What a small binder needs on the surface of MoaD

Near the end of this target, on a strand just before a tail that finishes in two glycines, sits a phenylalanine, broad, flat and greasy. Several residues of the binder crowd around it, and what surrounds it is mixed: greasy patches, charged groups, and exposed backbone that can hydrogen-bond. What kind of side chain belongs at each spot?

The target is MoaD, the molybdenum cofactor biosynthesis protein, from Desulfurella. MoaD is a small sulfur carrier whose C-terminal glycine pair carries the sulfur.

Target sequence: MIIRFYSTLREKVGKSVEINKDQVDIKSLIELLGIKDYIVDNNNLVIGTMILVNGKNILHINGLGTIVKNNDSVDFFPPAAGG

The binder is a helical miniprotein of 94 residues.

Starting design: DKKVIKKLIKILKKALKKLKKGKDFEKIVKNSYKEAMAVSKSKKIKKLYAKFFKGSEEMIEFYKKNGGKISKEDVIEYLKIHIKILLKILEALL

This is the structural model for those sequences.
Amino acid sequence: MIIRFYSTLREKVGKSVEINKDQVDIKSLIELLGIKDYIVDNNNLVIGTMILVNGKNILHINGLGTIVKNNDSVDFFPPAAGG
Amino acid sequence: DKKVIKKLIKILKKALKKLKKGKDFEKIVKNSYKEAMAVSKSKKIKKLYAKFFKGSEEMIEFYKKNGGKISKEDVIEYLKIHIKILLKILEALL
Repeated sequence: MIIRFYSTLREKVGKSVEINKDQVDIKSLIELLGIKDYIVDNNNLVIGTMILVNGKNILHINGLGTIVKNNDSVDFFPPAAGG
Repeated sequence: DKKVIKKLIKILKKALKKLKKGKDFEKIVKNSYKEAMAVSKSKKIKKLYAKFFKGSEEMIEFYKKNGGKISKEDVIEYLKIHIKILLKILEALL
């Protein structure tokens, strides 16, 4: 799966990473990537965070429980003022 | 300066109102940024706006490169949420 990072996340963890897993949910992926502290608060996404799986907002799929497969693209847009 | 903050709040509320119509979101965001830079003299306030508009520009560029995959509605919602967050920050400075 191809993971892309934007804005303040890009500065902290880089532009992208490739991960080879058959599947993973978004919550587990956030933990694996080490980005939880930037975009999650009390088990919820920080307001203004948008996460896209193949361009579709996870809030229209299954939220943090959304399943990502090995051939998917994931884009992490953190809060714009996430400093 | 509270007068400048009030002007900035008006600019953002105007942009938010226009975004609810769902048309020309790139132009709305760019014009809002130009207006804000023209009235702001504070380096701190300019930096705050720049951070907010950087995220907005990246979302707009993503939409332009991937227009068939991300919906226009999701782009507009992202932009609106970030304007609302910036409004809350500015209102707290009054």

Structures and outcomes here are all computed, by a model that predicts the complex and scores its interface; nothing has been tested in the laboratory.

The phenylalanine is F77. In the starting design, the binder's M59 and F62 (helix 3) and Y78 (helix 4) all rest on it. E58 reaches the target's Y6 and S7, I70 covers L52, D74 sits by M50, N57 and H60, and H82 meets the tail. Each variant below changes the best design so far, and replaces it only if it ranks higher.

1. E58, on helix 3, lies against the target's Y6, and its side chain hydrogen-bonds to the backbone of S7. I70, in the loop before helix 4, covers L52. What happens with E58L + I70F, two greasy replacements? The variant ranks far lower, and the starting design stays. The model no longer places either new side chain with confidence. A likely factor is that leucine cannot make the hydrogen bond glutamate made, though I70F may share the blame.

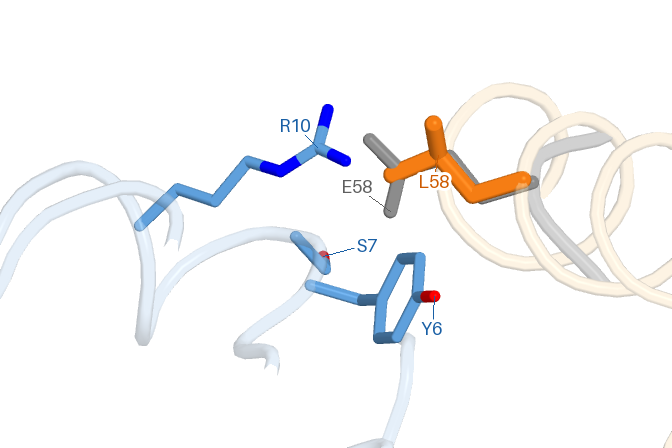
The E58L mutation, with the old side chain in gray, the new one in orange and the target's Y6, S7 and R10 in blue. Each close-up shows one of several predicted models, with close polar atoms joined by dashes; only those that persist from model to model count as bonds in the text.

2. Suppose position 58 stays polar: E58H + I70V + Y78H. Y78, on helix 4, covers M50 and F77, and its side chain hydrogen-bonds to the backbone of P78. Does the trio hold? It ranks lower, so the best design so far is unchanged. H58 keeps both of E58's contacts and V70 still covers L52. H78, however, loses F77 and P78, bonding to the backbone of G48 instead, while H82 loses its packing on G48 and P79. Histidine's smaller, more polar ring probably covers the greasy surface less well than tyrosine's.

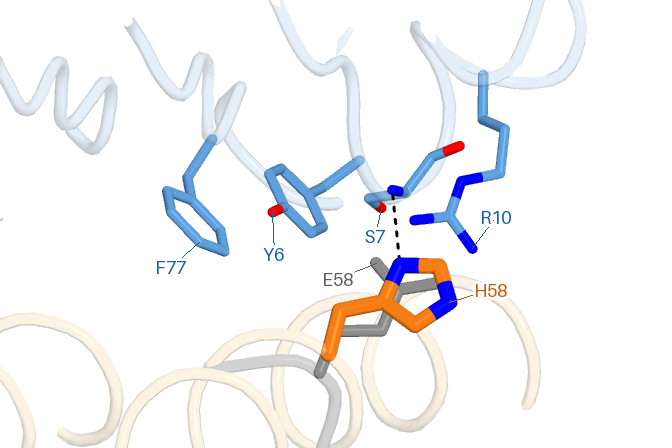
The E58H mutation beside the target's Y6, S7, R10 and F77.

3. Now E58K + F62N + K69F. F62 fills a space between L52, D75 and F77, while K69, in the loop, only grazes N54, G55 and K56. Can a reversed charge, a small amide and a new aromatic ring work together? This variant ranks far lower and is dropped. None of the three new side chains gets a dependable position. Lysine puts a positive charge near the target's R10, a plausible source of repulsion, but the trio cannot be separated.

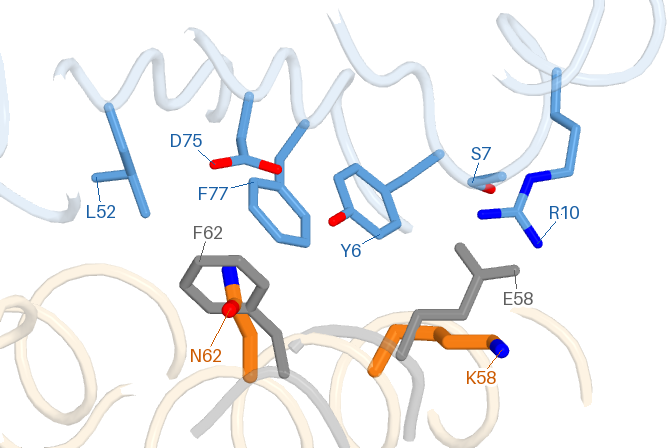
The F62N and E58K mutations beside the target's Y6, S7, R10, L52, D75 and F77.

4. On helix 4, D74 touches M50 and N57 and hydrogen-bonds to H60. What if a larger aromatic takes over, in D74Y + K69S? The variant ranks lower, and the best design so far stands. Y74 in fact touches more, lying against M50, K56, N57 and H60, but the hydrogen bond to H60 is gone; S69 keeps only a slight touch on G55. Perhaps the added bulk does not repay the lost polar contact and charge.

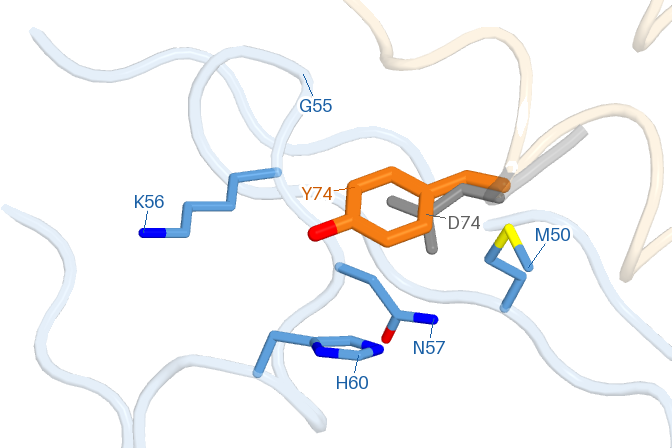
The D74Y mutation beside the target's M50, G55, K56, N57 and H60.

5. M59 rests on F77, and I85, further along helix 4, skims I47 and G48. Does M59V + I85T matter? Hardly: the variant ranks about level, and the best design so far is kept. V59 still rests on F77, and T85 moves to A80. I70 gains M50 and I81 gains I47 and G48, while H82 loses its packing on G48. Valine is smaller than methionine but just as greasy, which may be enough here.

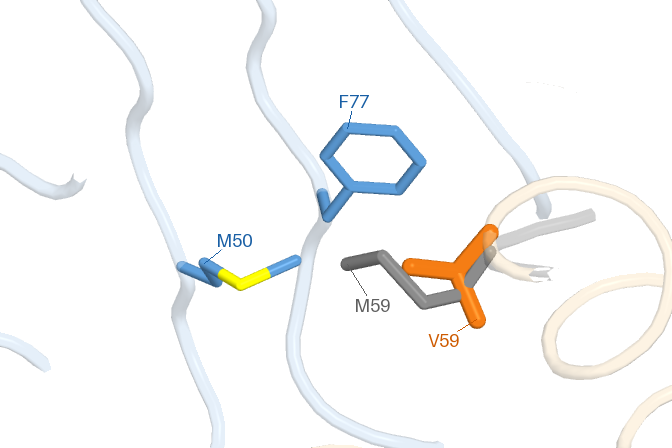
The M59V mutation beside the target's M50 and F77.

6. What if position 59 turns polar, in M59Q + K69Q? The old residues are the methionine on F77 and the loop lysine near N54, G55 and K56. The variant ranks far lower and goes no further. Neither glutamine is placed with confidence. A polar amide is probably a poorer partner for F77 than a greasy side chain, although K69Q is not ruled out as a cause.

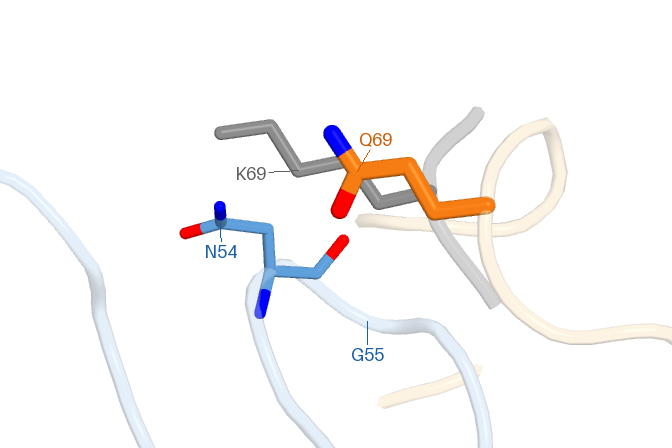
The K69Q mutation beside the target's N54 and G55.

7. Two mutations from the third variant return without F62N: E58K + K69F. Is F62 needed to explain that result? Apparently not, since this pair also ranks far lower and is not carried forward. Again both new side chains lack a reliable placement. Losing glutamate's negative charge near R10 remains a reasonable suspect, but the pair leaves E58K and K69F entangled.

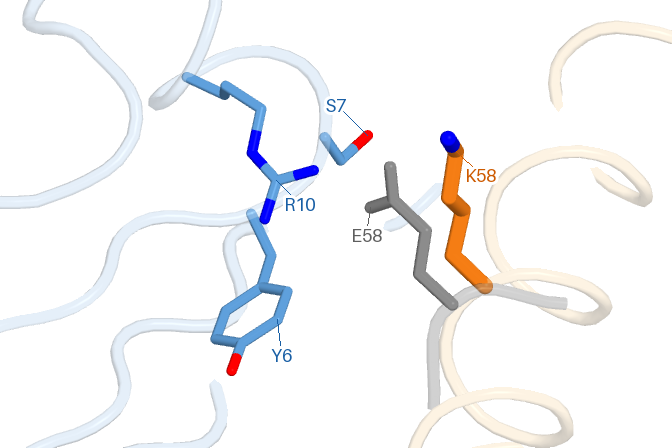
The E58K mutation beside the target's Y6, S7 and R10.

8. F62 touches L52, D75 and F77; K54, also on helix 3, passes near E11. Can a branched greasy residue replace the ring, in F62I + K54E? The variant ranks lower, leaving the best design so far in place. I62 holds F77 and picks up Y6 but loses L52 and D75. E54 now comes near R10, M59 gains M50, and Y78 loses its hydrogen bond to P78. Isoleucine is smaller than phenylalanine and probably fills the space less fully.

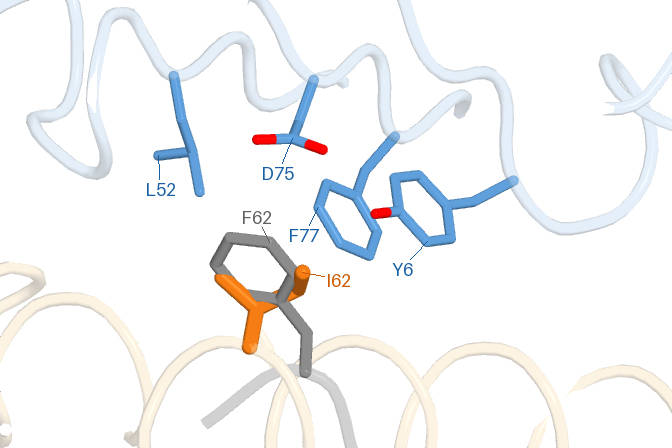
The F62I mutation beside the target's Y6, L52, D75 and F77.

9. Try M59Y + Y78M + I85K, which moves the aromatic ring from helix 4 to helix 3 and puts a charge near I47 and G48. Does F77 mind which helix supplies the ring? The variant ranks far lower, and nothing is carried forward. All three replacements lack a confident position. Methionine has no hydroxyl with which to replace tyrosine's hydrogen bond to P78, one possible reason among three changes.

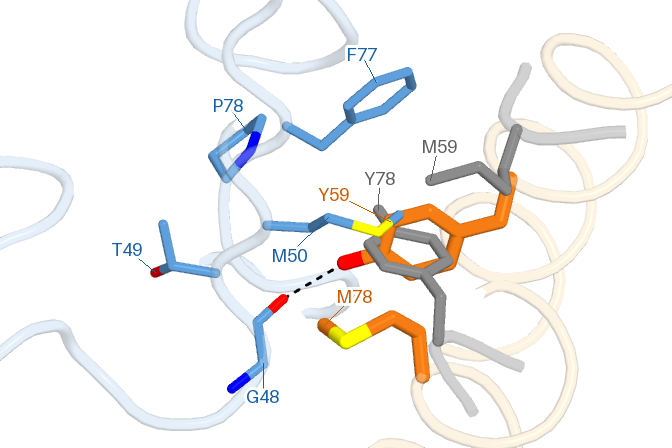
The Y78M and M59Y mutations beside the target's G48, T49, M50, F77 and P78.

10. What of E58I + M59S + I81N? E58 serves Y6 and S7, M59 serves F77, and I81 grazes I47 and G48. This variant ranks far lower, so the best design so far remains. The model cannot settle any of the new side chains. Polarity is swapped at both helix 3 positions, greasy where glutamate bonded and polar where methionine covered F77, which may well hurt.

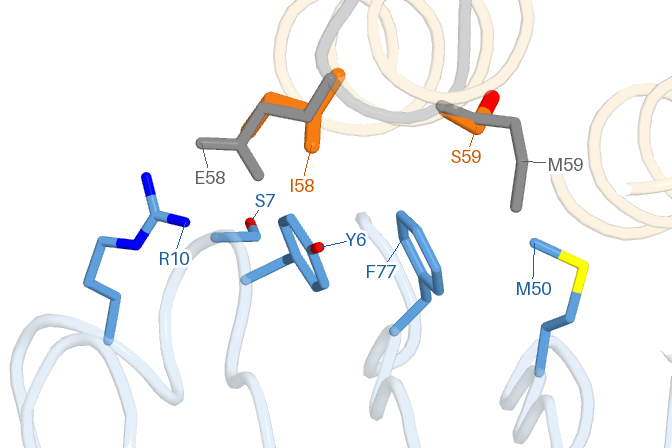
The E58I and M59S mutations beside the target's Y6, S7, R10, M50 and F77.

11. Could bigger side chains help, in F52W + E58Y + Y78R? F52 skims the tail at A80 and A81, while E58 and Y78 have the roles already described. The variant ranks far lower and is set aside, with no dependable placement for any of the three. Arginine brings a charge to the greasy surface of M50 and F77, a likely cost, though not one this trio isolates.

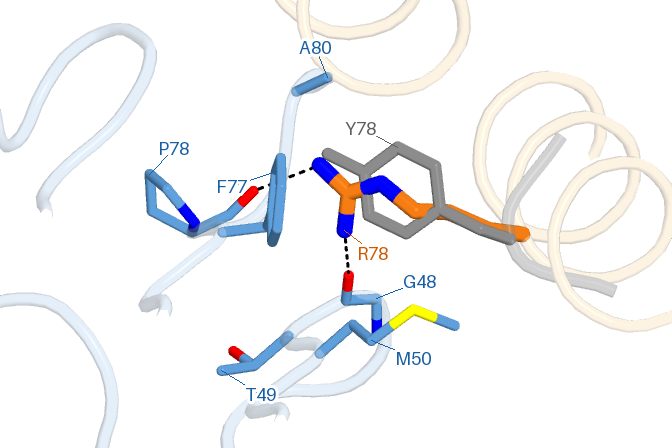
The Y78R mutation beside the target's G48, T49, M50, F77, P78 and A80.

12. Next, F62D + K51M. F62 faces L52, D75 and F77; K51 brushes A80. Will an acid do at position 62? The variant ranks far lower, and the best design so far still stands. Neither new residue is confidently positioned. Aspartate would bring a negative charge towards the target's own D75, so repulsion is a fair guess.

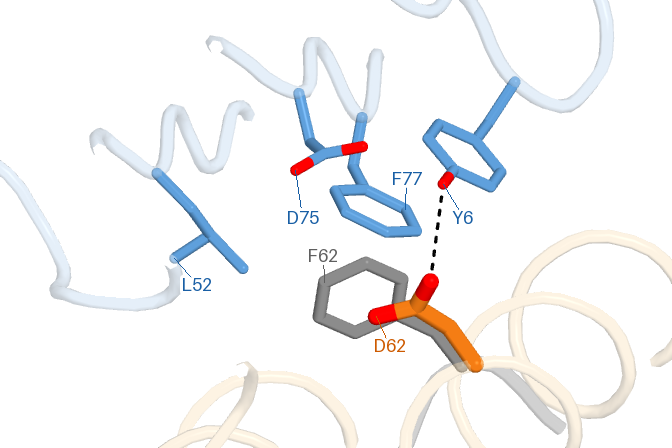
The F62D mutation beside the target's Y6, L52, D75 and F77.

13. And the opposite charge, in F62R + K72A? K72, on helix 4, has no steady contact with the target. This variant ranks higher and becomes the best design so far, so R62 and A72 are carried forward. R62 forms a salt bridge with D75, hydrogen-bonds to Y6 and still lies along F77, though it also sits near the like-charged R4. M59 gains M50, I70 gains G55, and H82 loses P79. The attraction to D75 probably helps, and A72 touches nothing steadily.

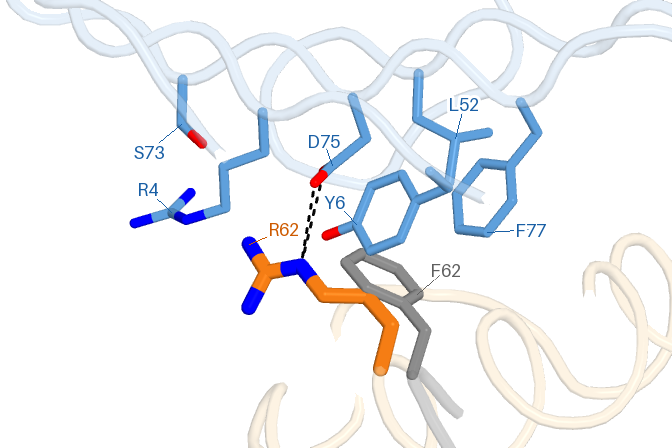
The F62R mutation beside the target's R4, Y6, L52, S73, D75 and F77.

14. From this new best, consider R62H + Y78E + H82Q. H82 hydrogen-bonds through its side chain to the backbone of G48 and A80 and packs on both. Does the interface survive? The variant ranks far lower, and R62, Y78 and H82 stay. None of the replacements is placed with confidence. Glutamate puts a negative charge where tyrosine covered greasy M50 and F77, a plausible weakness.

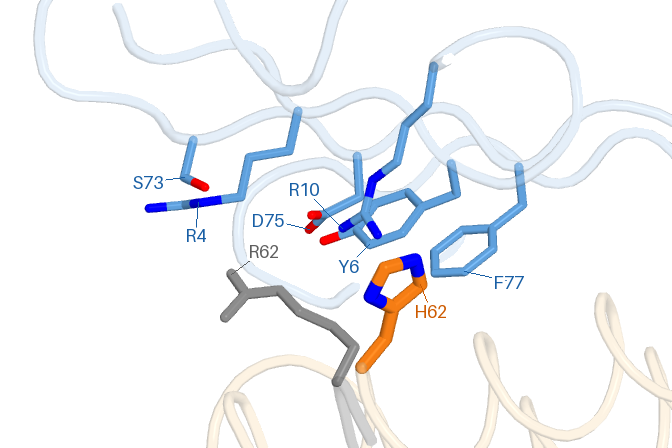
The R62H mutation, laid onto the earlier design's pose, beside the target's R4, Y6, R10, S73, D75 and F77.

15. H82Q comes back in different company: S71A + E77L + H82Q. S71 has no steady contact, and E77 only skims M50 and N57. The variant ranks higher and is the new best, with all three mutations kept. L77 now covers M50, Q82 retains both backbone hydrogen bonds, A71 grazes G55, and D74 gains a hydrogen bond to N57. Greasy leucine likely suits M50 better than charged glutamate, though the gain belongs to the trio.

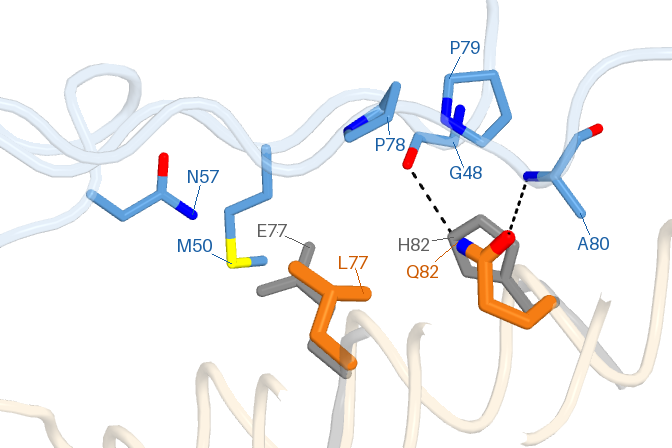
The H82Q and E77L mutations beside the target's G48, M50, N57, P78, P79 and A80.

16. How much do the remaining polar groups matter? Take I70S + Y78F + Q82L, where I70 covers L52 and G55. The variant ranks far lower, and the best design so far keeps its residues. No new side chain has a trustworthy position. Y78F removes just a hydroxyl, and Q82L removes a hydrogen-bonding amide, so lost polar contacts are a natural suspicion; I70S may contribute too.

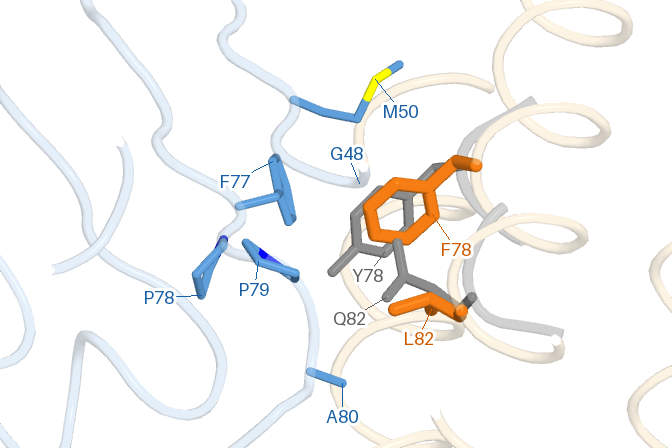
The Y78F and Q82L mutations beside the target's G48, M50, F77, P78, P79 and A80.

17. Does position 62 still accept its original ring? The variant is L16E + R62F + I81K; L16 is away from the target, and I81 packs on G48. It ranks about level, so R62 stays in the best design so far. F62 regains L52 and keeps D75 and F77 but gives up the salt bridge, K81 still packs on G48, and I70 loses G55. Greasy cover may roughly offset the lost charge pairing.

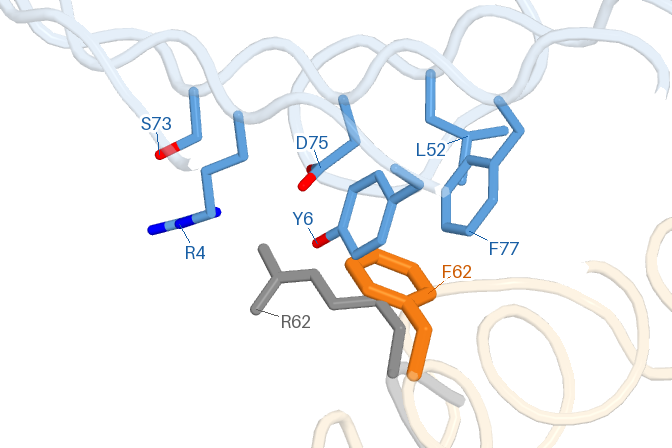
The R62F mutation beside the target's R4, Y6, L52, S73, D75 and F77.

18. Last, M37K + I45L + F53H, on helices 2 and 3. None of the old residues steadily touches the target. Can they matter? The variant ranks higher, and its three mutations are kept. The new side chains do not steadily touch the target either, so the contacts offer no explanation.

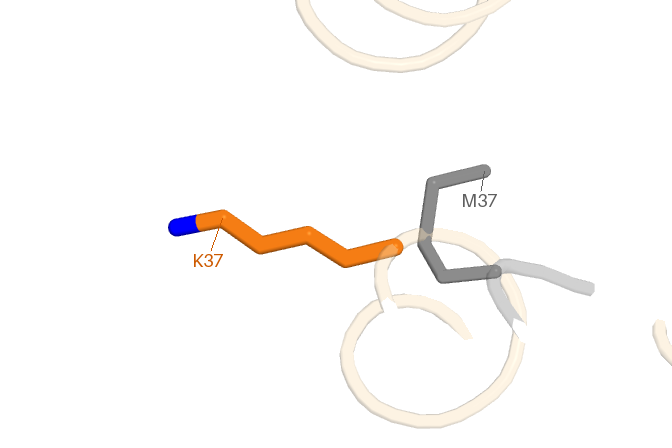
The M37K mutation, with no target residue close enough to be drawn.

This last variant is the best overall, and it ranks far higher than the starting design.

Final design: DKKVIKKLIKILKKALKKLKKGKDFEKIVKNSYKEAKAVSKSKKLKKLYAKFHKGSEEMIERYKKNGGKIAAEDVILYLKIQIKILLKILEALL

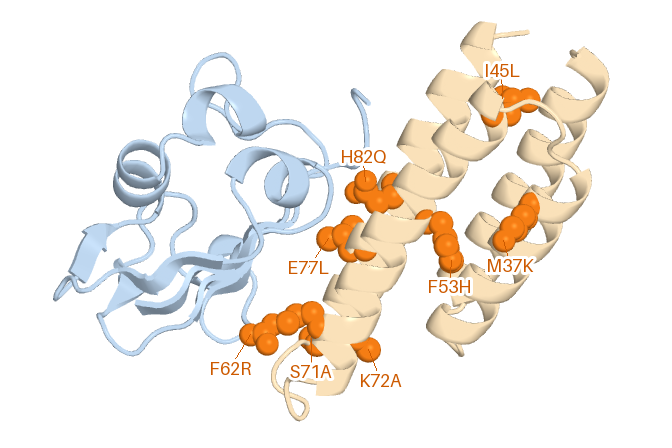
The whole final complex, with the target in pale blue, the binder in pale orange and the side chains that differ from the start as orange spheres.

What, then, does this target want from a binder? The predictions favor glutamate at 58, beside Y6, S7 and R10; in the final model it also forms a salt bridge with R10. Every replacement tried there comes in a lower-ranking variant, though always with other mutations. Position 59 wants a greasy side chain on F77: methionine or valine serves, while variants with glutamine, serine or tyrosine fall far behind. Position 62 accepts arginine, paired with D75, or phenylalanine; isoleucine, asparagine, aspartate and histidine all appear in lower-ranking variants.

On helix 4, tyrosine at 78 is the steadiest preference, since it offers both a ring for M50 and F77 and a hydroxyl for the backbone of P78. All five substitutes, even phenylalanine, occur in variants that rank lower. Aspartate suits 74, near N57, and leucine at 77 covers M50. Position 82 calls for a side chain that can hydrogen-bond to the backbone of G48 and A80, which histidine and glutamine both do. In the loop, isoleucine at 70 covers L52, and no substitute has improved on it.

The things to avoid are a positive charge at 58, a negative one at 62 or 78, and polar groups facing F77 without a partner. Because most mutations came in groups, these are leanings rather than rules, and the last gain is a reminder that residues far from the target can also shift a prediction.